The target is the FDX-ACB domain of the phenylalanine--tRNA ligase beta subunit from Bdellovibrio bacteriovorus.

Target sequence: SKFPIVERDFAFVMPKALKVGDVLKDIRKAGAGLLLNVDVFDLYEGEKMEAGKKSVAIRIWLQDKNATLQETQINETTTKILESLKKNFDLSVR

Starting minibinder sequence: GSNKEGIAWYIRVRSADSPENRRAILEIARALAAKEGPKYATAEISEYREGDDFVAELILRSN

The two are predicted to dock like this:
């Protein structure tokens, strides 16, 4: 049987001009090893946003194919992803 | 989901439903709640089945 999968959601406020595909590519690179998948599940660009900004909700799936994930592994991978997004795009989780 | 005031954040742990998997899933969910929960006003674990999977959902709320 498969080992448990951990799903985690993040929301980011980002410039409308920032291509979400570039963000997803960076997540895949930074999360390599334990990241099973990443996808956008909500996008808001309406008038209630700060001018020039959009809200993007992203879900990641983590799994270790050889063992049950430990909290430390989940947190380490999450931190790598968030640090990469901060470094490369100046993004922080809402 | 991420949204305005009253934001709730979700972490879900899932696998095929079995006694062994339920134990593993809940251990992970509880460890995450212990680590993440103090950062929020509330941290609750909800358990349910979805298809053939057992799911533990950690719900973290700011208020």
């Amino acid at each position: 049987s498969k080992f448990p999968i951990v799903e985690r959601d993040f929301a980011f406020v980002m410039p409308k001009a920032l291509k979400v595909g570039d963000v997803l590519k960076d997540i895949r690179k930074a999360g390599a090893g334990l990241l099973l998948n990443v996808d956008v599940f909500d996008l808001y660009e309406g008038e209630k946003m700060e001018a020039g900004k959009k809200s993007v909700a992203i879900r990641i799936w983590l799994q270790d194919k050889n063992a049950t994930l430990q909290e430390t592994q989940i947190n380490e991978t999450t931190t790598k992803i968030l640090e990469s997004l901060k470094k490369n795009f100046d993004l922080s989780v809402r | 989901g991420s949204n305005k005031e009253g934001i709730a954040w979700y972490i879900r742990v899932r696998s095929a439903d079995s006694p062994e998997n339920r134990r593993a899933i809940l251990e992970i969910a509880r460890a995450l709640a212990a680590k993440e929960g103090p950062k929020y006003a509330t941290a609750e674990i909800s358990e349910y089945r979805e298809g053939d999977d057992f799911v533990a959902e950690l719900i973290l709320r700011s208020n």

All structures and binding effects described here were computed, and none has been tested by experiment.

## Candidate 1

The starting binder received S2->R and S15->A. Its loop residue S2 had no lasting target contact, while S15, on the first strand, lay against target P4 and hydrogen-bonded to the backbone of target K2.

Predicted affinity increased, and this candidate became the template, the design on which further substitutions were made. Binder R2 found no stable partner, and A15 stayed against target P4 without the hydrogen bond. These contacts do not explain the gain.

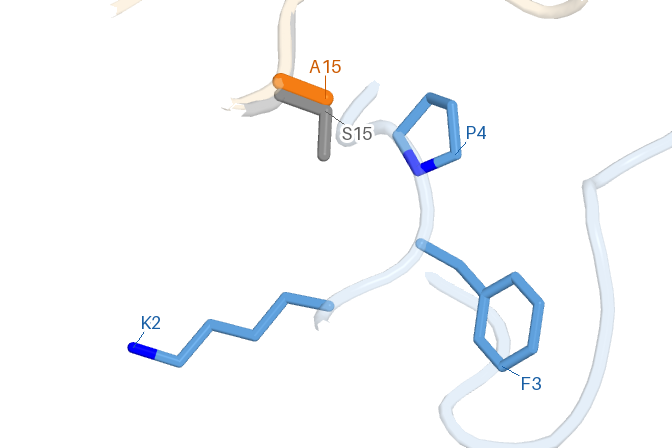
Binder S15->A near target K2, F3 and P4, with the old side chain gray, the new one orange and target residues blue. These views use one predicted model apiece and draw its polar contacts as dashes; a bond that most other predictions lack is treated as absent in the text.

## Candidate 2

Y10->H changed a binder strand residue whose backbone paired with that of target D9.

Predicted affinity probably decreased, so the template was kept. H10 preserved the pairing and added packing and another hydrogen bond to target D9. Among several shifts elsewhere, binder R12 and E36 lost their salt bridges to target D9 and R8, respectively, which may have offset the local gain.

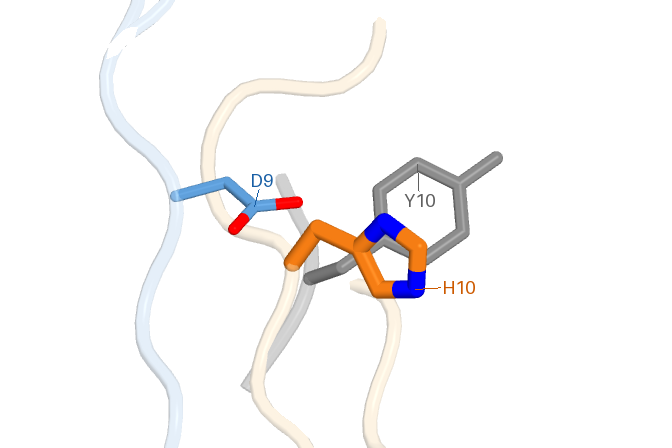
Binder Y10->H beside target D9.

## Candidate 3

This candidate combined K4->R, Y10->H, I11->D and V13->I. Binder K4 had no regular partner, Y10 paired with target D9, and I11 and V13 rested against target R8 and V6.

There was a slight increase in predicted affinity, and all four substitutions entered the template. The strand contacts persisted, H10 added a hydrogen bond to target D9, and binder R4 and D11 formed salt bridges with target D42 and R8. An acid beside the target's arginine plausibly helped, although no substitution can be credited separately.

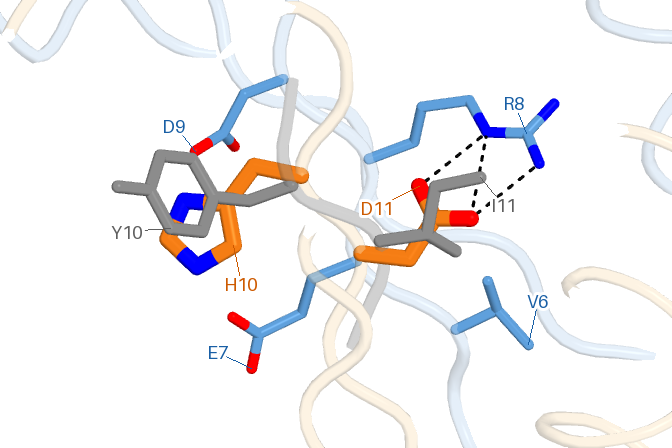
Binder Y10->H and I11->D along target V6, E7, R8 and D9.

## Candidate 4

L32->I altered the binder's first helix, where leucine had packed against E71 and I74 of a target helix.

Predicted affinity increased, making this the template. I32 only grazed target R8, E71 and I74, but binder K35 gained a salt bridge to target E71. Isoleucine branches closer to the backbone than leucine, and its shape may have let the helices settle in a way that favored this charge pair.

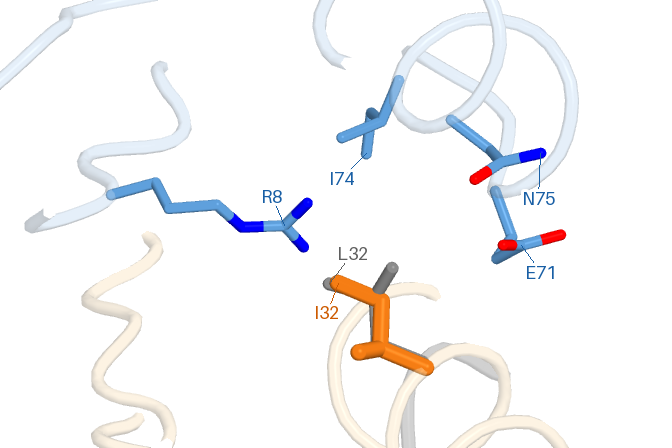
Binder L32->I among target R8, E71, I74 and N75.

## Candidate 5

The substitutions were R2->W, D11->E, R12->S and R14->V. In the template, binder R2 now lay against target D42, while D11, R12 and R14 formed salt bridges with target R8, D9 and E7, respectively.

Predicted affinity decreased sharply, and the template stood. W2 packed against target D9, F10 and F41, and the backbone pairing survived, but all three salt bridges disappeared, even though E11 remained acidic. Their combined loss likely outweighed the new aromatic packing.

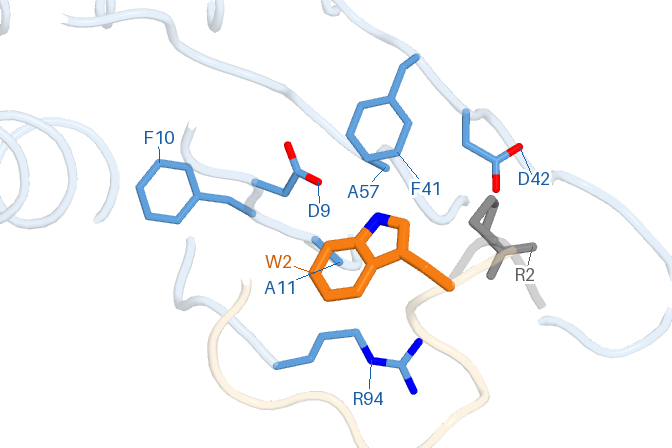
Binder R2->W with nearby target residues, including D9, F10, F41 and D42.

## Candidate 6

N3->M was paired with K35->H. Binder N3 had no persistent contact, whereas K35 both packed and formed a salt bridge with target E71.

Predicted affinity was essentially unchanged, and neither substitution was kept. M3 reached target D9 and F10, while H35 touched target E71 without a salt bridge. A gain and a loss may have cancelled, or both may have been minor.

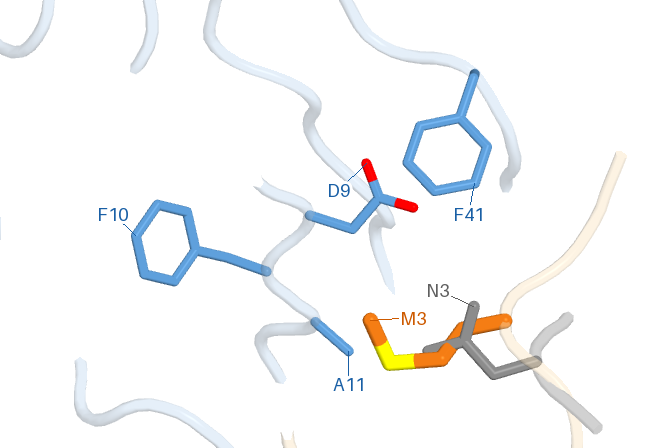
Binder N3->M near target D9, F10, A11 and F41.

## Candidate 7

K35->Y alone replaced the binder lysine that paired with target E71.

The result was a decrease in predicted affinity, leaving the template in place. Tyrosine still lay against target E71 but offered no positive charge. The missing salt bridge may have contributed, but histidine had lacked it too in candidate 6, so the larger ring may also have suited this site poorly.

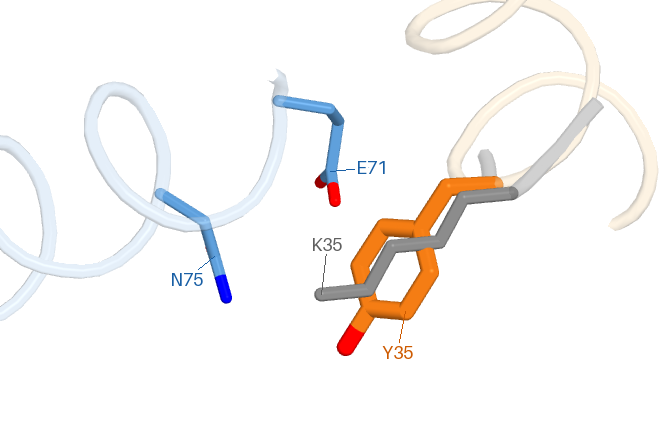
Binder K35->Y beside target E71 and N75.

## Candidate 8

R2->M, W9->Y, R14->L and K35->H came together. Binder R2 and W9 had touched target D42 and R8, while R14 and K35 had formed salt bridges with target E7 and E71.

Predicted affinity decreased, and the candidate was set aside. M2 packed against target D9 and F41, and L14 against target I5. Binder Y9 and H35 hydrogen-bonded to target R8 and E71. These contacts apparently did not make up for the two lost salt bridges, though the individual effects cannot be separated.

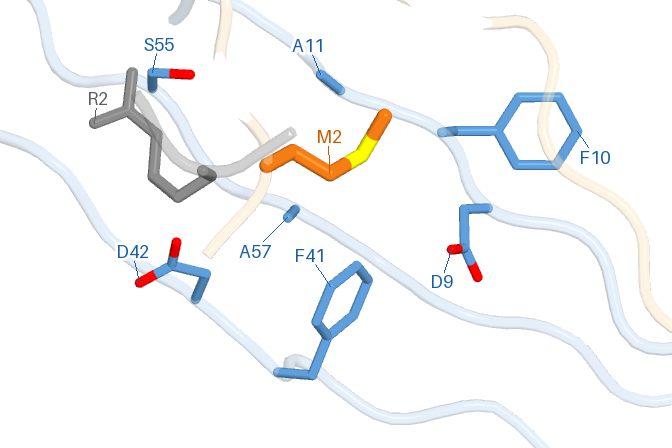
Binder R2->M with surrounding target residues, including D9, F41 and D42.

## Candidate 9

The binder's first strand received H10->D, R12->M, R14->A and A15->D. H10, R12 and R14 had made backbone hydrogen bonds with target D9, E7 and I5, the arginines had supplied salt bridges, and A15 had touched target P4.

A large decrease in predicted affinity followed, and the template was retained. The binder could not be placed reliably, so its new contacts are unknown. Removing two positive charges and adding two negative ones probably made the strand a poor match for acidic target E7 and D9.

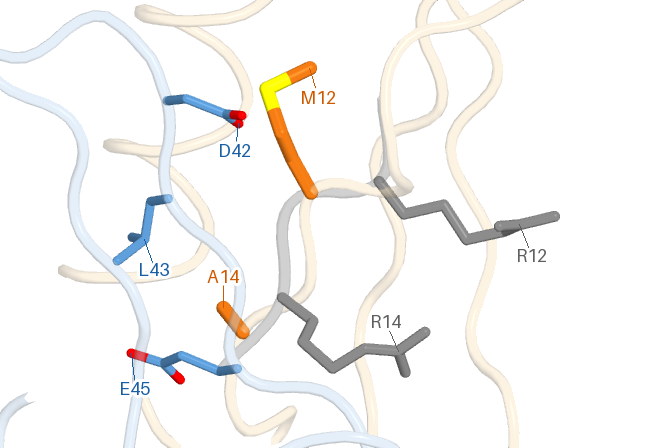
Binder R12->M and R14->A near target D42, L43 and E45, with the old binder overlaid on the new pose.

## Candidate 10

This candidate carried R2->S, I32->L, K35->R and E44->D. Binder R2 had touched target D42, I32 had brushed target R8, E71 and I74, and K35 had paired with target E71. Binder E44, on the second strand, had no consistent target contact.

Predicted affinity decreased, so nothing was carried forward. S2 and D44 had no stable partners, L32 packed against target E71 and I74, and R35 preserved the salt bridge. The return to leucine is a plausible contributor, given candidate 4, and the lost loop contact may have added to the cost.

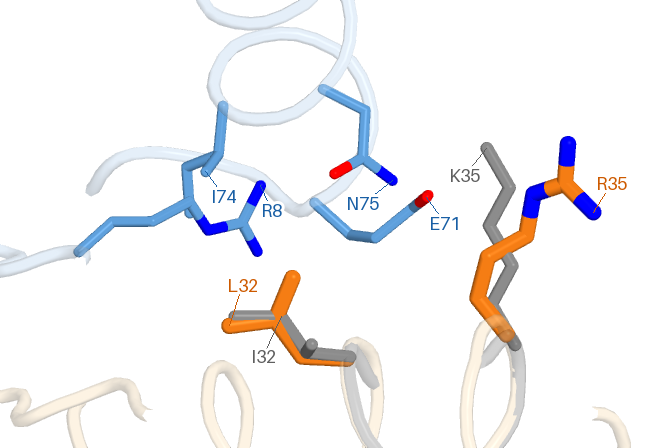
Binder I32->L and K35->R near target R8, E71, I74 and N75.

## Candidate 11

R14->H and K35->H replaced the binder's salt-bridge partners for target E7 and E71.

Predicted affinity stayed about level, and the template did not change. H14 kept the backbone pairing with target I5, packed against target I5 and E7, and hydrogen-bonded to the latter. H35 remained against target E71. Unlike the valine and leucine tried at position 14, histidine retained a polar link to the glutamate, which may have stood in for the salt bridge.

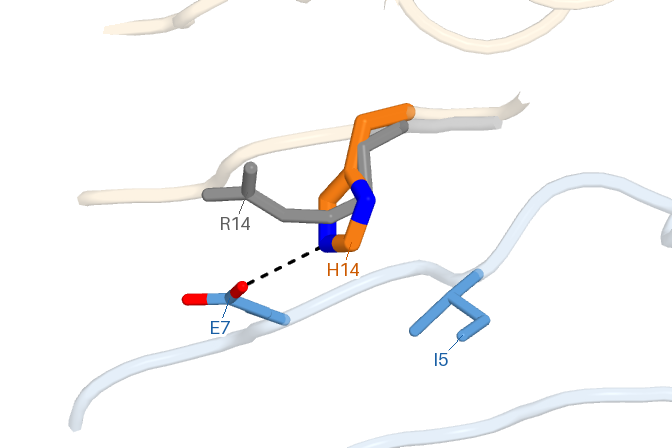
Binder R14->H beside target I5 and E7.

## Candidate 12

D11->R reversed the charge of the binder residue that packed and formed a salt bridge with target R8.

Predicted affinity decreased steeply, and the template was kept. No dependable binding arrangement emerged from the modeling. A bulky positive side chain facing target R8 would be expected to repel and crowd it, and this single substitution showed how sensitive the prediction was to position 11.

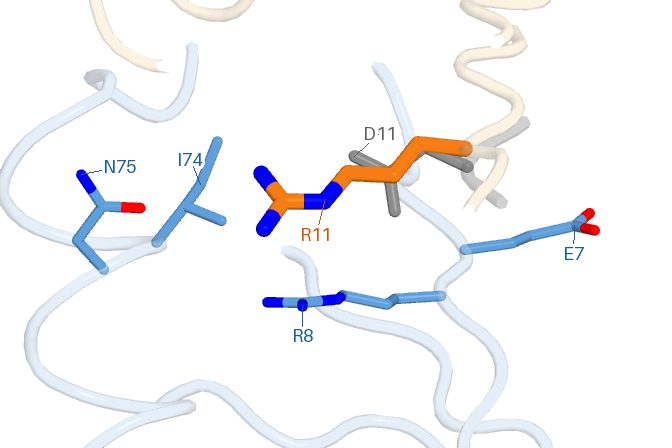
Binder D11->R with target E7, R8, I74 and N75.

## Candidate 13

W9->F reduced the size of the binder's aromatic side chain lying against target R8.

Little changed in predicted affinity, and the template kept W9. Phenylalanine made the same contact, suggesting that the full tryptophan ring system was unnecessary. The salt bridge from binder K35 to target E71 disappeared without an evident penalty.

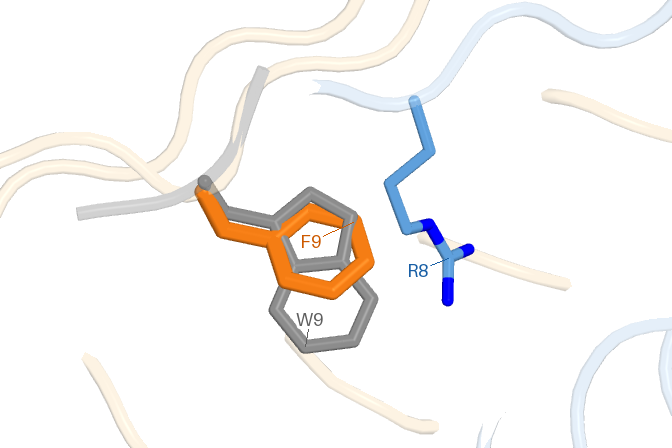
Binder W9->F beside target R8.

## Candidate 14

D11->Q accompanied three helix substitutions, I25->N, A31->Y and K35->Y. Binder D11 had paired with target R8 and I25 had packed against target P4. A31 had only skimmed target E71, the salt-bridge partner of K35.

Predicted affinity decreased greatly, and none of the four was adopted. The binder's placement was too uncertain to assign contacts. Y35 had already been unfavorable alone, and neutralizing position 11 or crowding position 31 may have compounded the effect.

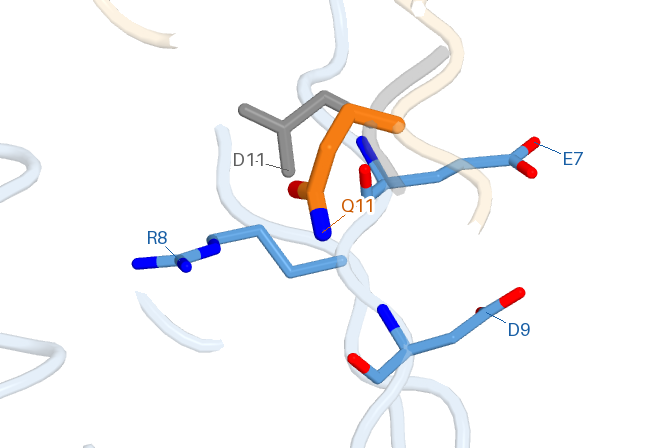
Binder D11->Q near target E7, R8 and D9.

## Candidate 15

W9->L and I25->A shrank the binder side chains resting on target R8 and P4, respectively.

Predicted affinity held roughly steady, and the template remained. L9 still packed against target R8, whereas A25 hardly reached target P4. Binder I28 gained a contact with target L69, and K35 lost its salt bridge. Neither substituted position seemed to require a large side chain.

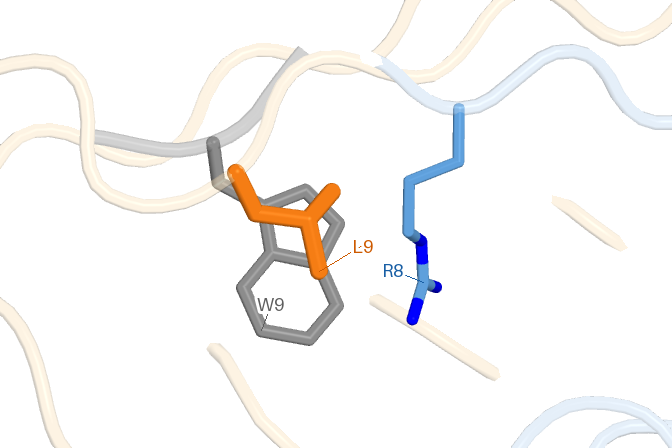
Binder W9->L beside target R8.

## Candidate 16

The substitutions were R2->S, A15->G, A24->R and I32->L. Binder R2 and A15 had packed against target D42 and P4. A24 had lightly touched target P4 and T68, as I32 had target R8, E71 and I74.

Predicted affinity decreased, and the template was retained. R24 packed against target F3, P4 and T68, and L32 against target E71 and I74, but G15 lost its contact and S2 only grazed target V93 and R94. Binder H10 also lost its backbone pairing, D11 its packing and K35 its salt bridge. A loosened strand and the return to L32 may together have outweighed the added packing.

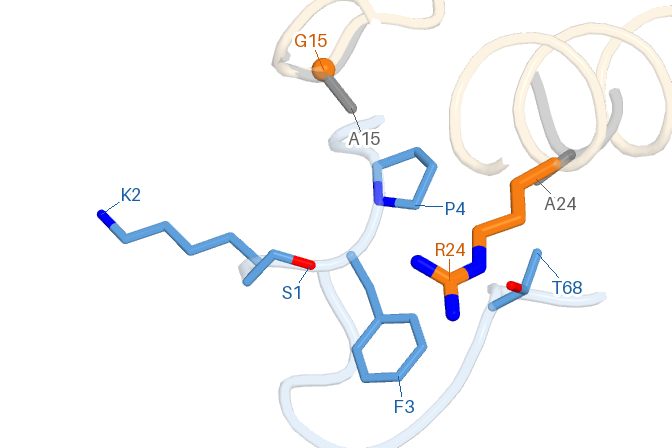
Binder A24->R and A15->G near target S1, K2, F3, P4 and T68.

## What the predictions favor

The best design overall was candidate 4, with predicted affinity far above that of the start. It carried S2->R, K4->R, Y10->H, I11->D, V13->I, S15->A and L32->I.

Final sequence: GRNREGIAWHDRIRAADSPENRRAILEIARAIAAKEGPKYATAEISEYREGDDFVAELILRSN

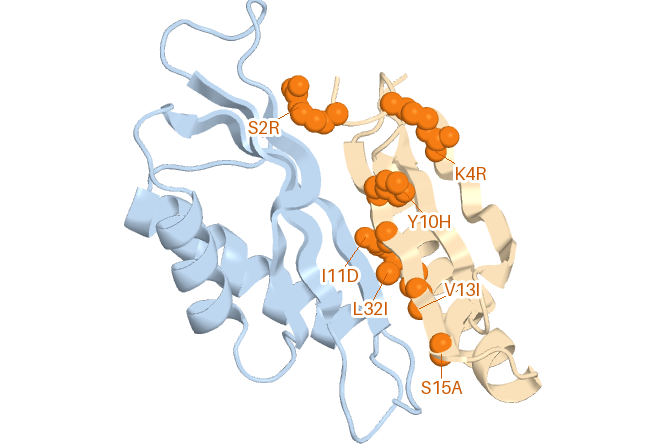
The final complex, with the target pale blue, the binder pale orange and side chains that differ from the start as orange spheres.

The predictions favor a binder strand that pairs its backbone at positions 10, 12 and 14 with target D9, E7 and I5, and whose side chains complement the target's alternating charges. That means aspartate at 11 for target R8, and arginines at 12 and 14 for target D9 and E7, with histidine a plausible alternative at 14. Nonpolar residues complete this surface, with binder I13 against target V6 and binder A15, I25 and I28 around target P4.

On the binder helix, the predictions prefer isoleucine to leucine at 32, and lysine to tyrosine at 35, opposite target E71, although that salt bridge appears dispensable. Binder position 9 tolerates several hydrophobic side chains, and 25 appears to accept alanine. Extra packing from the binder's N-terminal loop brought no net predicted gain in the combinations tried. Above all, the predictions argue against placing a positive charge at 11 or removing several of the strand's charge pairs at once.